Designing a nanobody against a bacterial heme oxygenase

How can a binder cover oily side chains when charged ones lie among them? This helical site on a gammaproteobacterial heme oxygenase mixes aromatic and aliphatic residues with acids and bases. Shielding the first group from water is favorable, but burying the second without partners is costly.

The target sequence: MAKEPADPSLAFAAQLKASTRSEHEGVDHHVMAAEPFSSLRHYEKFLRLQHRFHGIIHELYHHDTLNQWLPGLNELPRLEKVEADLDALDLAIPARPTPLKDLHPETALGWLYCSEGSNLGAAFLFKETQKMGLTETHGASHLAAHPEGRGLHWRQFVAQMNALPLSSAQQTAGISGARQAFAFYRQALNEIFQPIEAA

The starting nanobody (VHH): DVQLVESGGGLVQAGGSLGLSCAASGTIGVFNYMGWYRQAPGKQREMVATSDYRGSTYYADSAKGRFTISRDNAKNTVYLQMNSLKPEDTAVYYCNYRAYYIFEPPERYWGQGTQVTVSS

Modelled complex:
């Protein structure tokens, strides 16, 4: 069945992007101020941030309803790669955060949009880690491209999202989920990089 | 979306100076690069100067010592001061904007181009 659009001018993924622009910009500003690639010590804090984010979403990748909606989802989690990156650098692996539970599946779509979108931002992050001497097999594996490439992977993921026959209310719940994901990431960043002085 | 407006092109005699500006409007990413490329007739477009989000500047060898890129973050505007111009600097100069995001694909935009002509 053809998807009925909630906004005649925007598909669901485009609504997610447009509705979270300010939240995303805020996260980008905070990451820039934290200077995560200025030293190995700062990169350790960045890995702890990534561990917390990939940790809290990990169980969403194994949710039955979400895998029915997004075939192949259970192959995409990156938590273990973050932990391998910590281990490769002889860094302590933090306790995994308490997983998200009892999230409505539509709200979880917003979290997954942010998580899978971060694999595209990882191209930039990966280049920064290469300047530090890290590689996809040593310290930066969770930032590596998918085997089919970042672009094709993202287009396939977005196509699955946009094909879901979501009501207007379900799309609103998805937007709320994406905002929650950005808020979680920003809060974790503040906690992990405090009390580092901003210039 | 980002829109780029270049200005400052024109005709100048060899040895002269010319300033270009490029104003970006719309949703401006935090990790952005703004700069200038040029394309002479029959040649491929080449980078001239770029300013990154940290304020670092990068120049092609042909521009070093003669051209200066600067930016005004409050106006989202980048400037290219071109001194000691030579006939080989004749080209269409394009403003380029690139932005990288933590959670989204990178974006790239080009200006419409402004003609710079250096007469002998």
């Amino acid at each position: 069945m053809a998807k009925e659009p909630a906004d005649p001018s925007l598909a669901f993924a485009a609504q997610l992007k447009a509705s979270t622009r300010s939240e995303h910009e805020g996260v980008d500003h905070h990451v820039m101020a934290a200077e995560p690639f200025s030293s190995l010590r700062h990169y350790e804090k960045f890995l702890r941030l990534q561990h917390r984010f990939h940790g809290i979403i990990h169980e969403l990748y194994h949710h039955d309803t979400l895998n029915q909606w997004l075939p192949g989802l259970n192959e995409l989690p990156r938590l273990e790669k973050v932990e391998a990156d910590l281990d490769a650098l002889d860094l302590a692996i933090p306790a995994r955060p308490t997983p998200l539970k009892d999230l409505h599946p539509e709200t979880a779509l917003g979290w997954l949009y942010c998580s899978e979108g971060s694999n595209l931002g990882a191209a930039f992050l990966f280049k920064e880690t290469q300047k530090m001497g890290l590689t996809e097999t040593h310290g930066a594996s969770h930032l590596a491209a998918h085997p089919e490439g970042r672009g094709l992977h993202w287009r396939q993921f977005v196509a699955q999202m946009n094909a879901l026959p979501l009501s207007s209310a379900q799309q609103t719940a998805g937007i709320s989920g994406a905002r929650q994901a950005f808020a979680f990431y920003r809060q974790a960043l503040n906690e992990i990089f405090q009390p580092i002085e901003a210039a | 979306d980002v829109q780029l407006v270049e200005s400052g092109g024109g005709l100048v005699q060899a040895g002269g100076s010319l300033g270009l500006s490029c104003a970006a409007s719309g949703t401006i990413g935090v990790f952005n690069y703004m700069g200038w490329y040029r394309q002479a007739p029959g040649k491929q477009r080449e980078m001239v100067a770029t300013s990154d989000y940290r304020g670092s500047t990068y120049y092609a060898d042909s521009a070093k010592g003669r051209f200066t890129i600067s930016r005004d973050n409050a106006k989202n505007t980048v400037y290219l001061q071109m001194n000691s111009l030579k006939p080989e600097d004749t080209a269409v100069y394009y403003c380029n904007y690139r932005a990288y995001y933590i959670f989204e694909p990178p974006e790239r935009y080009w200006g419409q181009g402004t003609q710079v002509t250096v007469s002998s």

All structures and outcomes here come from computation, and none has been measured. Residues are numbered sequentially along each chain, not by an antibody scheme. Every substitution is in the nanobody, and each mutant is compared with the parent, the best design so far. The first parent cannot be placed reliably on the target, so its contacts are unknown.

1. What does F31P + E107D do, exchanging a CDR1 ring for proline and shortening a CDR3 acid? The mutant comes out behind in the prediction. It too lacks a reliable placement, so contacts offer no explanation.

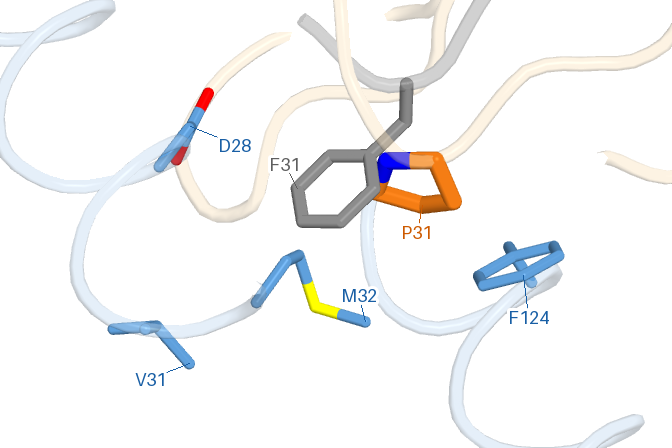
F31P near target Asp28, Val31, Met32 and Phe124, with the old side chain gray, the new one orange and target residues blue. The close-ups each come from a single predicted structure, whose polar contacts are dashed; the text follows the consensus of the predictions, so the two can differ.

2. How does V30A + R54L + E104G fare, trimming CDR1 and removing charges from CDR2 and CDR3? It is predicted to be harmless but no real help. The binding mode remains unresolved, and the parent stays.

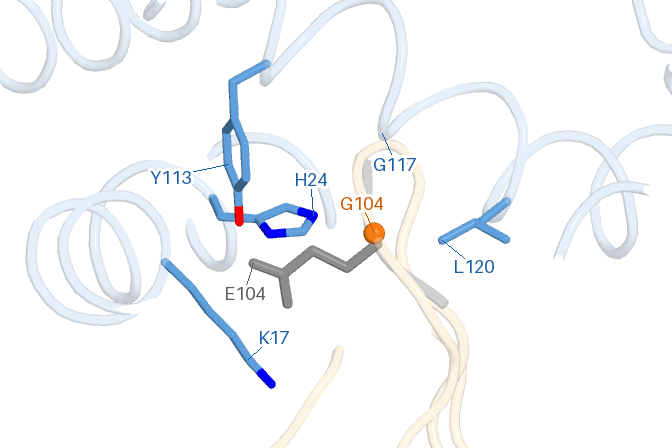
E104G near target Lys17, His24, Gly117 and Leu120.

3. What follows from Y101K + F103W + E107N, which adds a base, enlarges a ring and neutralizes an acid in CDR3? The set is predicted to diminish binding. With no trustworthy model of the complex, the cause is unclear.

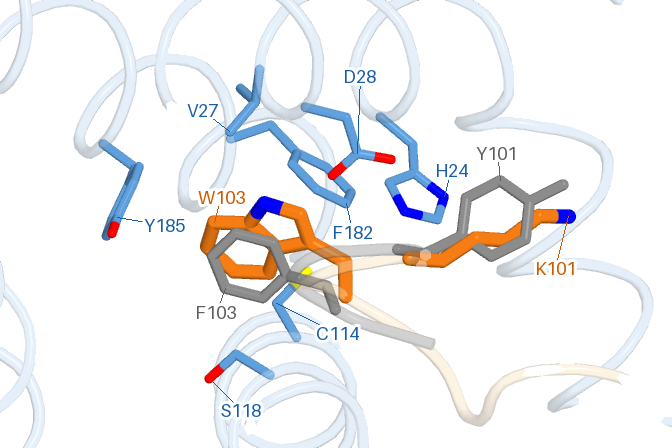
F103W + Y101K near target His24, Val27, Phe182 and Tyr185.

4. What about T27L + Y33H + Y53R, which makes one position oilier and replaces tyrosines in CDR1 and CDR2? This mutant falls behind in the prediction. Its position on the target is still uncertain, leaving no contacts to interpret.

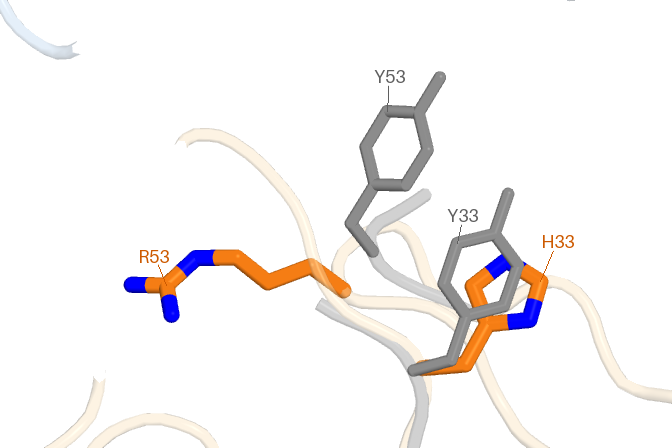
Y53R + Y33H, with the old binder laid onto the new pose and no target residue close enough to draw.

5. What happens with I102L, which merely moves a branch in a CDR3 side chain? It is predicted to boost binding and becomes the parent. A credible complex now appears, with Leu102 resting against target Asp28, Val31 and Leu125 and making a backbone hydrogen bond to Asp28. Branching farther from the backbone may let the loop settle between the helices.

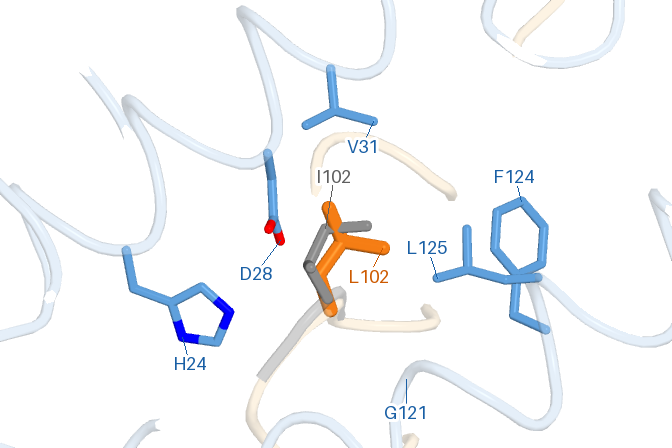
I102L near target Asp28, Val31, Phe124 and Leu125.

6. In the new parent, Tyr33 grazes target Phe124 and Glu128, and Tyr101 leans on His24. Phe103 makes a backbone hydrogen bond to His24 and nestles among target His24, Phe53, Cys114, Ser118, Phe182 and Tyr185. What does Y33L + Y101R + F103Y do? It comes out far behind in the prediction, with no dependable placement. A hydroxyl may suit that largely nonpolar pocket poorly, though the other substitutions could contribute.

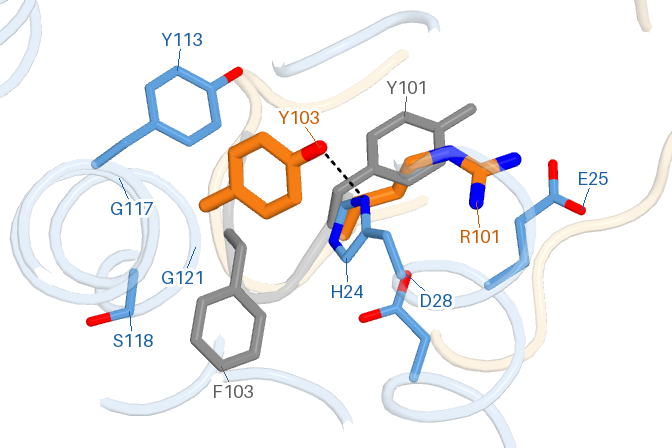
F103Y + Y101R near target His24, Asp28, Gly117 and Ser118.

7. Binder Val30 touches target Asp28, His29 and Met32, Phe103 occupies its pocket, and Glu104 contacts Lys17 and hydrogen-bonds to His24. How does V30L + F103I + E104D compare? It is predicted to diminish binding greatly, and the binding mode becomes uncertain. Isoleucine probably cannot fill the space of a flat ring, but it is not tested alone.

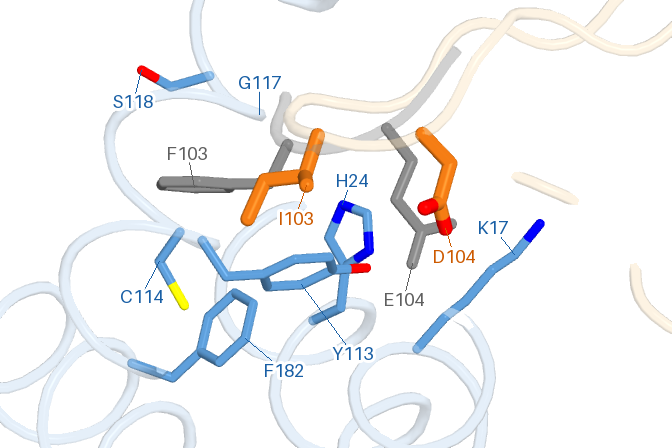
F103I + E104D near target Lys17, His24, Cys114 and Phe182.

8. Binder Phe31 lies against target Asp28, Met32 and Phe124, Tyr33 is peripheral, and Arg54 forms a salt bridge with Glu128. What comes of F31W + Y33G + R54P? It is predicted to be harmful. Trp31 adds target Val31 and Glu107 pairs with Lys17, but Gly33 has no steady partner and Pro54 gives up the bridge. Binder Tyr53 leaves Phe124, and Leu102 trades Asp28 for Tyr185, suggesting that the loops shift unfavorably.

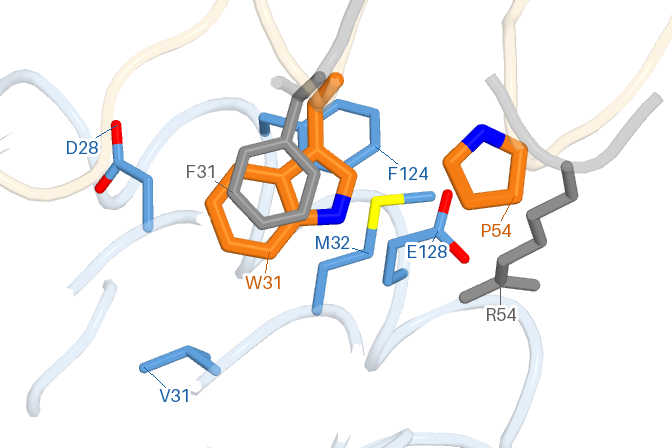
F31W + R54P near target Val31, Met32, Phe124 and Glu128.

9. Val30 sits by target Asp28, His29 and Met32, Arg54 pairs with Glu128, and Pro105 touches Leu120. Where does V30A + R54W + P105S land? It comes out behind in the prediction. Ala30 keeps the same neighbors, Trp54 exchanges the salt bridge for contact with Met32, and Ser105 only brushes Leu120. Losing proline's stiffness and nonpolar surface is one plausible cost.

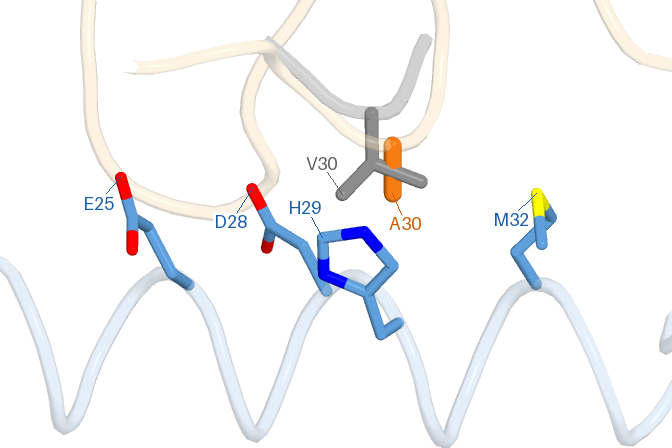
V30A near target Glu25, Asp28, His29 and Met32.

10. Binder Tyr53 rests on target Met32 and Phe124, while Glu104 contacts Lys17 and His24. What is the effect of Y53F + E104G? The pair is predicted to be helpful and is carried forward. Binder Phe53 keeps the tyrosine's partners, and Gly104 forms a backbone-to-backbone hydrogen bond with target Gly117. Phe103 gains Val27, and Glu107 bridges to Lys17. Glycine may let CDR3 sit closer, although neither substitution is isolated and E104G was part of the neutral mutant 2.

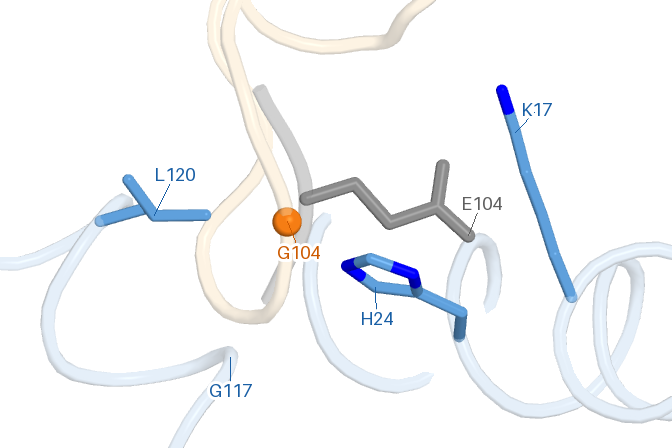
E104G near target Lys17, His24, Gly117 and Leu120.

11. With Val30 against target Asp28, His29 and Met32, and Gly104 bonded to Gly117, what does V30I + G104S do? Binding is predicted to diminish. Ile30 retains its neighbors, but Ser104 loses the backbone bond and Tyr101 slips off His24. Even a small side chain may hinder close approach here.

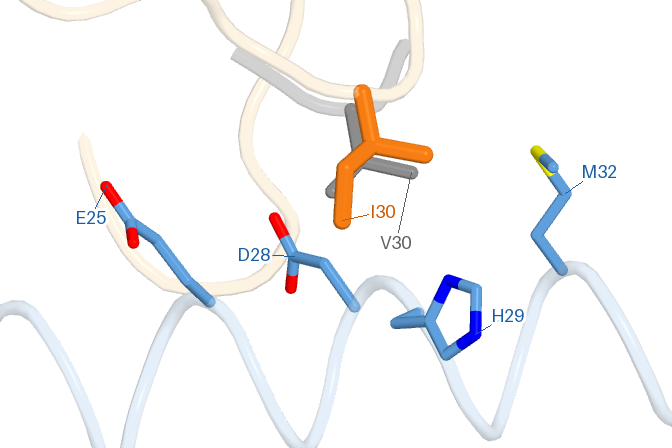
V30I near target Glu25, Asp28, His29 and Met32.

12. Arg54 pairs with target Glu128 but lies near the like-charged Lys131, Arg98 has no consistent partner, and Tyr100 touches Phe124. How does R54L + R98K + Y100L fare? It comes out ahead in the prediction and becomes the parent. Leu54 skims Met32 and Glu128, Lys98 stays out of contact, and Leu100 keeps Phe124. Binder Phe53 reaches Glu128, and Asp52 bridges to Lys131, though it also nears the acidic Glu128. Removing arginine may favor this new pairing, but the credit cannot be divided.

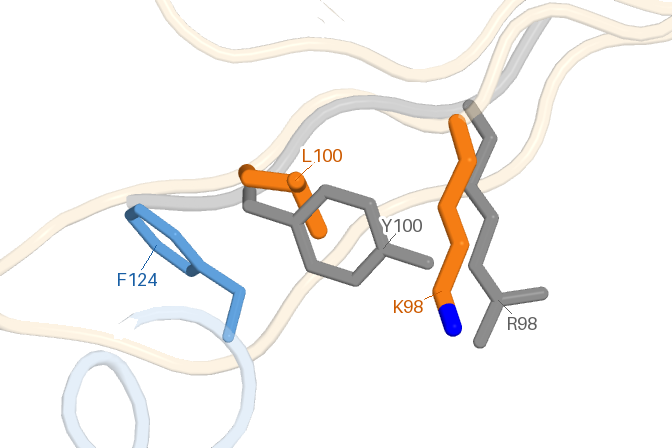
Y100L + R98K beside target Phe124.

13. Phe103 fills its pocket, and Pro105 now touches target Leu120 and Trp154. What results from F103Q + P105E? The pair is predicted to be very harmful, and no convincing complex remains. Polar groups probably pay heavily for leaving water to meet these nonpolar surfaces.

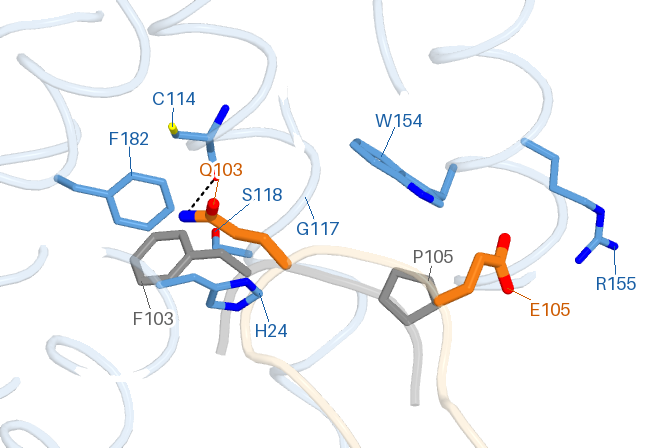
F103Q + P105E near target His24, Cys114, Trp154 and Phe182.

14. Leu54 only skims target Met32 and Glu128, and Tyr101 leans on His24. What about L54Y + Y101F? The mutant finishes far behind in the prediction. Phe101 still meets His24, Tyr54 finds no steady partner, and binder Ser56 loses its hydrogen bond to Lys131. These modest changes do not fully explain so large a drop.

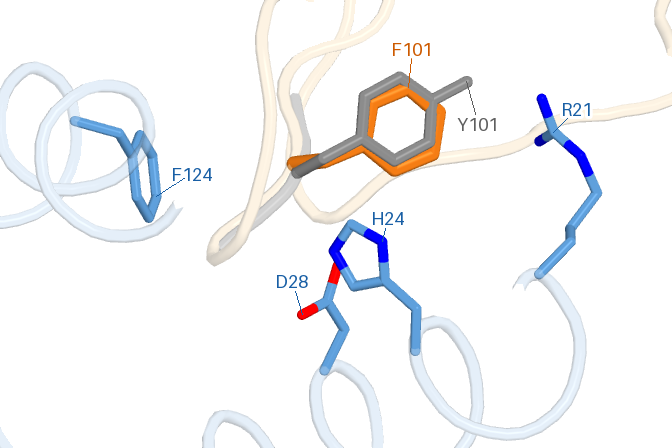
Y101F near target Arg21, His24, Asp28 and Phe124.

15. Leu100 touches target Phe124, Tyr101 meets His24, and Phe103 sits in the pocket. What happens when L100Y + Y101W + F103W enlarges them all? Predicted binding diminishes sharply, and the nanobody can no longer be placed with confidence. Crowding is a likely cause, particularly at 103, since an earlier parent accommodates Tyr100.

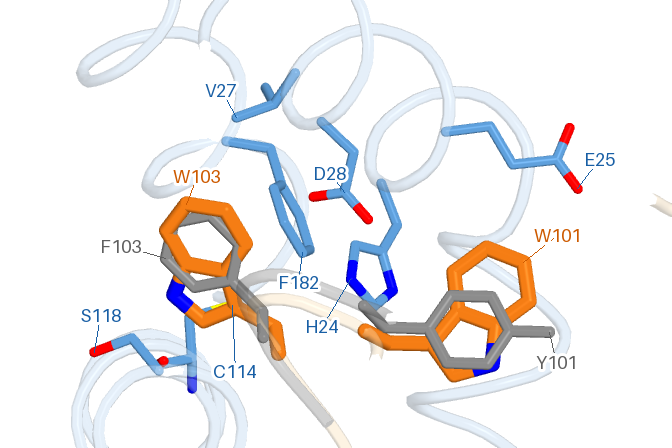
F103W + Y101W near target His24, Val27, Cys114 and Phe182.

16. Binder Phe31 covers target Asp28, Val31, Met32 and Phe124, while Tyr101 rests on His24. How does F31W + Y101S turn out? It is predicted to be strongly harmful. Trp31 adds Leu125 and a hydrogen bond to the Asp28 backbone, Ser101 still touches His24, and Leu102 gains Val27, while binder Phe53 leaves Glu128. The contacts explain little, though serine presumably covers less of His24.

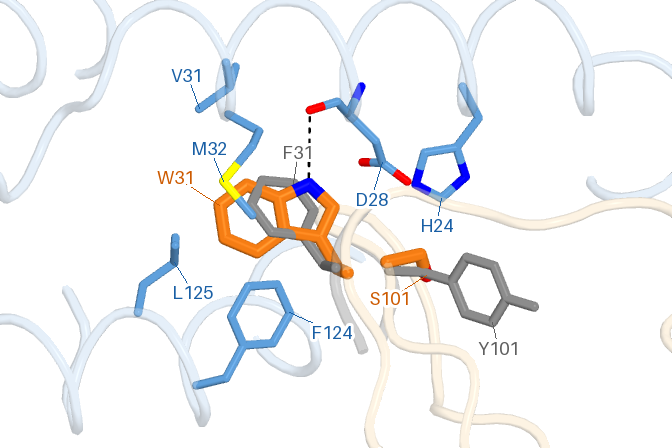
F31W + Y101S near target His24, Asp28, Phe124 and Leu125.

17. Starting again from Leu100 on target Phe124 and Tyr101 on His24, what does L100I + Y101W do? It comes out far behind in the prediction. Ile100 keeps Phe124, Trp101 extends to Arg21 and Glu25, and Glu107 pairs with Arg21. However, Leu102 loses Phe124 and binder Phe53 loses Glu128, so the new contacts may come at the expense of the central fit.

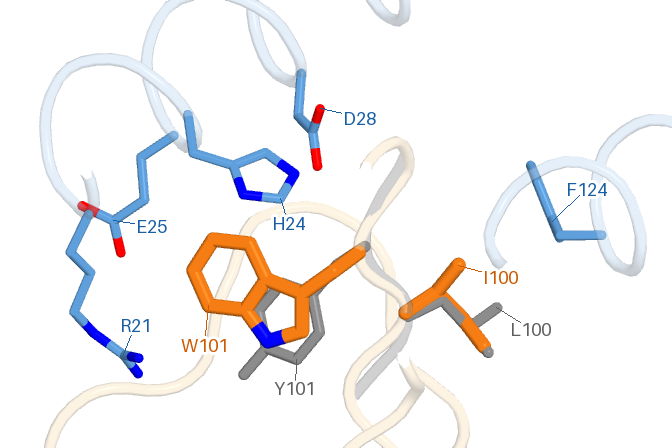
Y101W + L100I near target Arg21, His24, Glu25 and Phe124.

18. Binder Phe31 spans target Asp28, Val31, Met32 and Phe124, and Asp52 pairs with Lys131 close to Glu128. What follows from F31V + D52R? The pair is predicted to diminish binding greatly. The binder's new valine keeps only Met32 and Phe124, and Arg52 loses the bridge and approaches the positive Lys127. Tyr33 gains Phe124, but Leu102 loses it. Reduced coverage and charge repulsion probably both contribute.

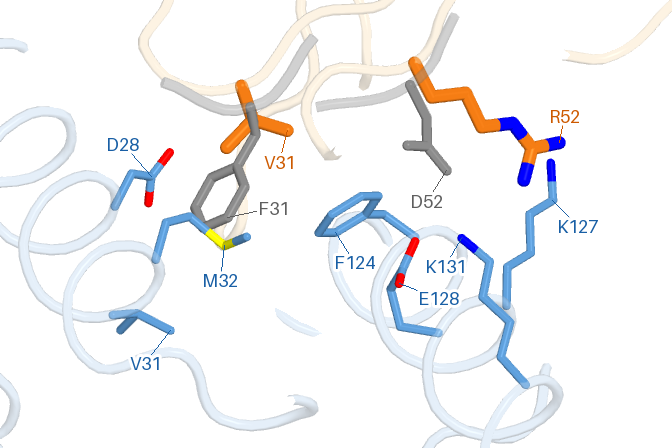
F31V + D52R near target Met32, Phe124, Lys127 and Lys131.

The best design overall is mutant 12, which carries Y53F + R54L + R98K + Y100L + I102L + E104G. It comes out far ahead of the start in the prediction, with a confidently modelled interface.

Its sequence: DVQLVESGGGLVQAGGSLGLSCAASGTIGVFNYMGWYRQAPGKQREMVATSDFLGSTYYADSAKGRFTISRDNAKNTVYLQMNSLKPEDTAVYYCNYKALYLFGPPERYWGQGTQVTVSS

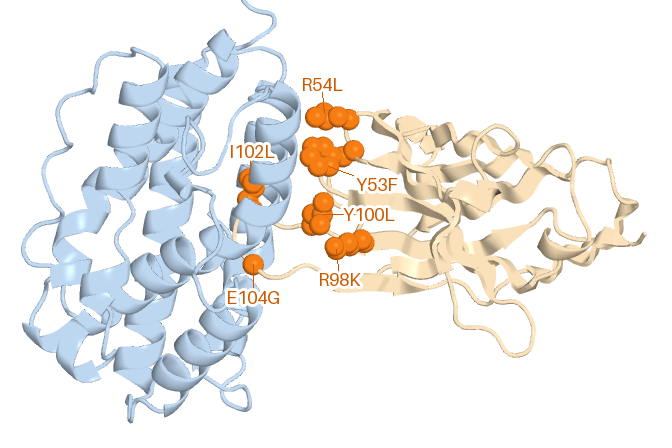
The whole final complex, with the target pale blue, the binder pale orange and side chains that differ from the start as orange spheres.

What does this target want from a binder? The predictions favor a closely fitted CDR3, with Leu102 against target Val31, Phe124 and Leu125, and Phe103 in the pocket lined by Val27, Phe53, Cys114, Phe182 and Tyr185. Backbone hydrogen bonds hold binder positions 102, 103 and 104 to target Asp28, His24 and Gly117, with glycine preferred at 104. On either side, Tyr101 covers target His24, and Pro105 meets Leu120 and Trp154.

Around this core, the predictions favor nonpolar binder residues, Val30, Phe31, Phe53 and Leu100, over the patch around target Met32 and Phe124. Polar partners suit the rim, where binder Asp52 and Ser56 engage Lys131 and Glu107 pairs with Lys17.

The changes to avoid are replacing binder Phe31, Tyr101 or Phe103, making 105 polar, and putting a positive charge at 52. These cautions rest on combined substitutions, since only I102L is tested alone. Extra contacts do not guarantee better predicted binding, and the models favor preserving the fit of the loops over adding bulk.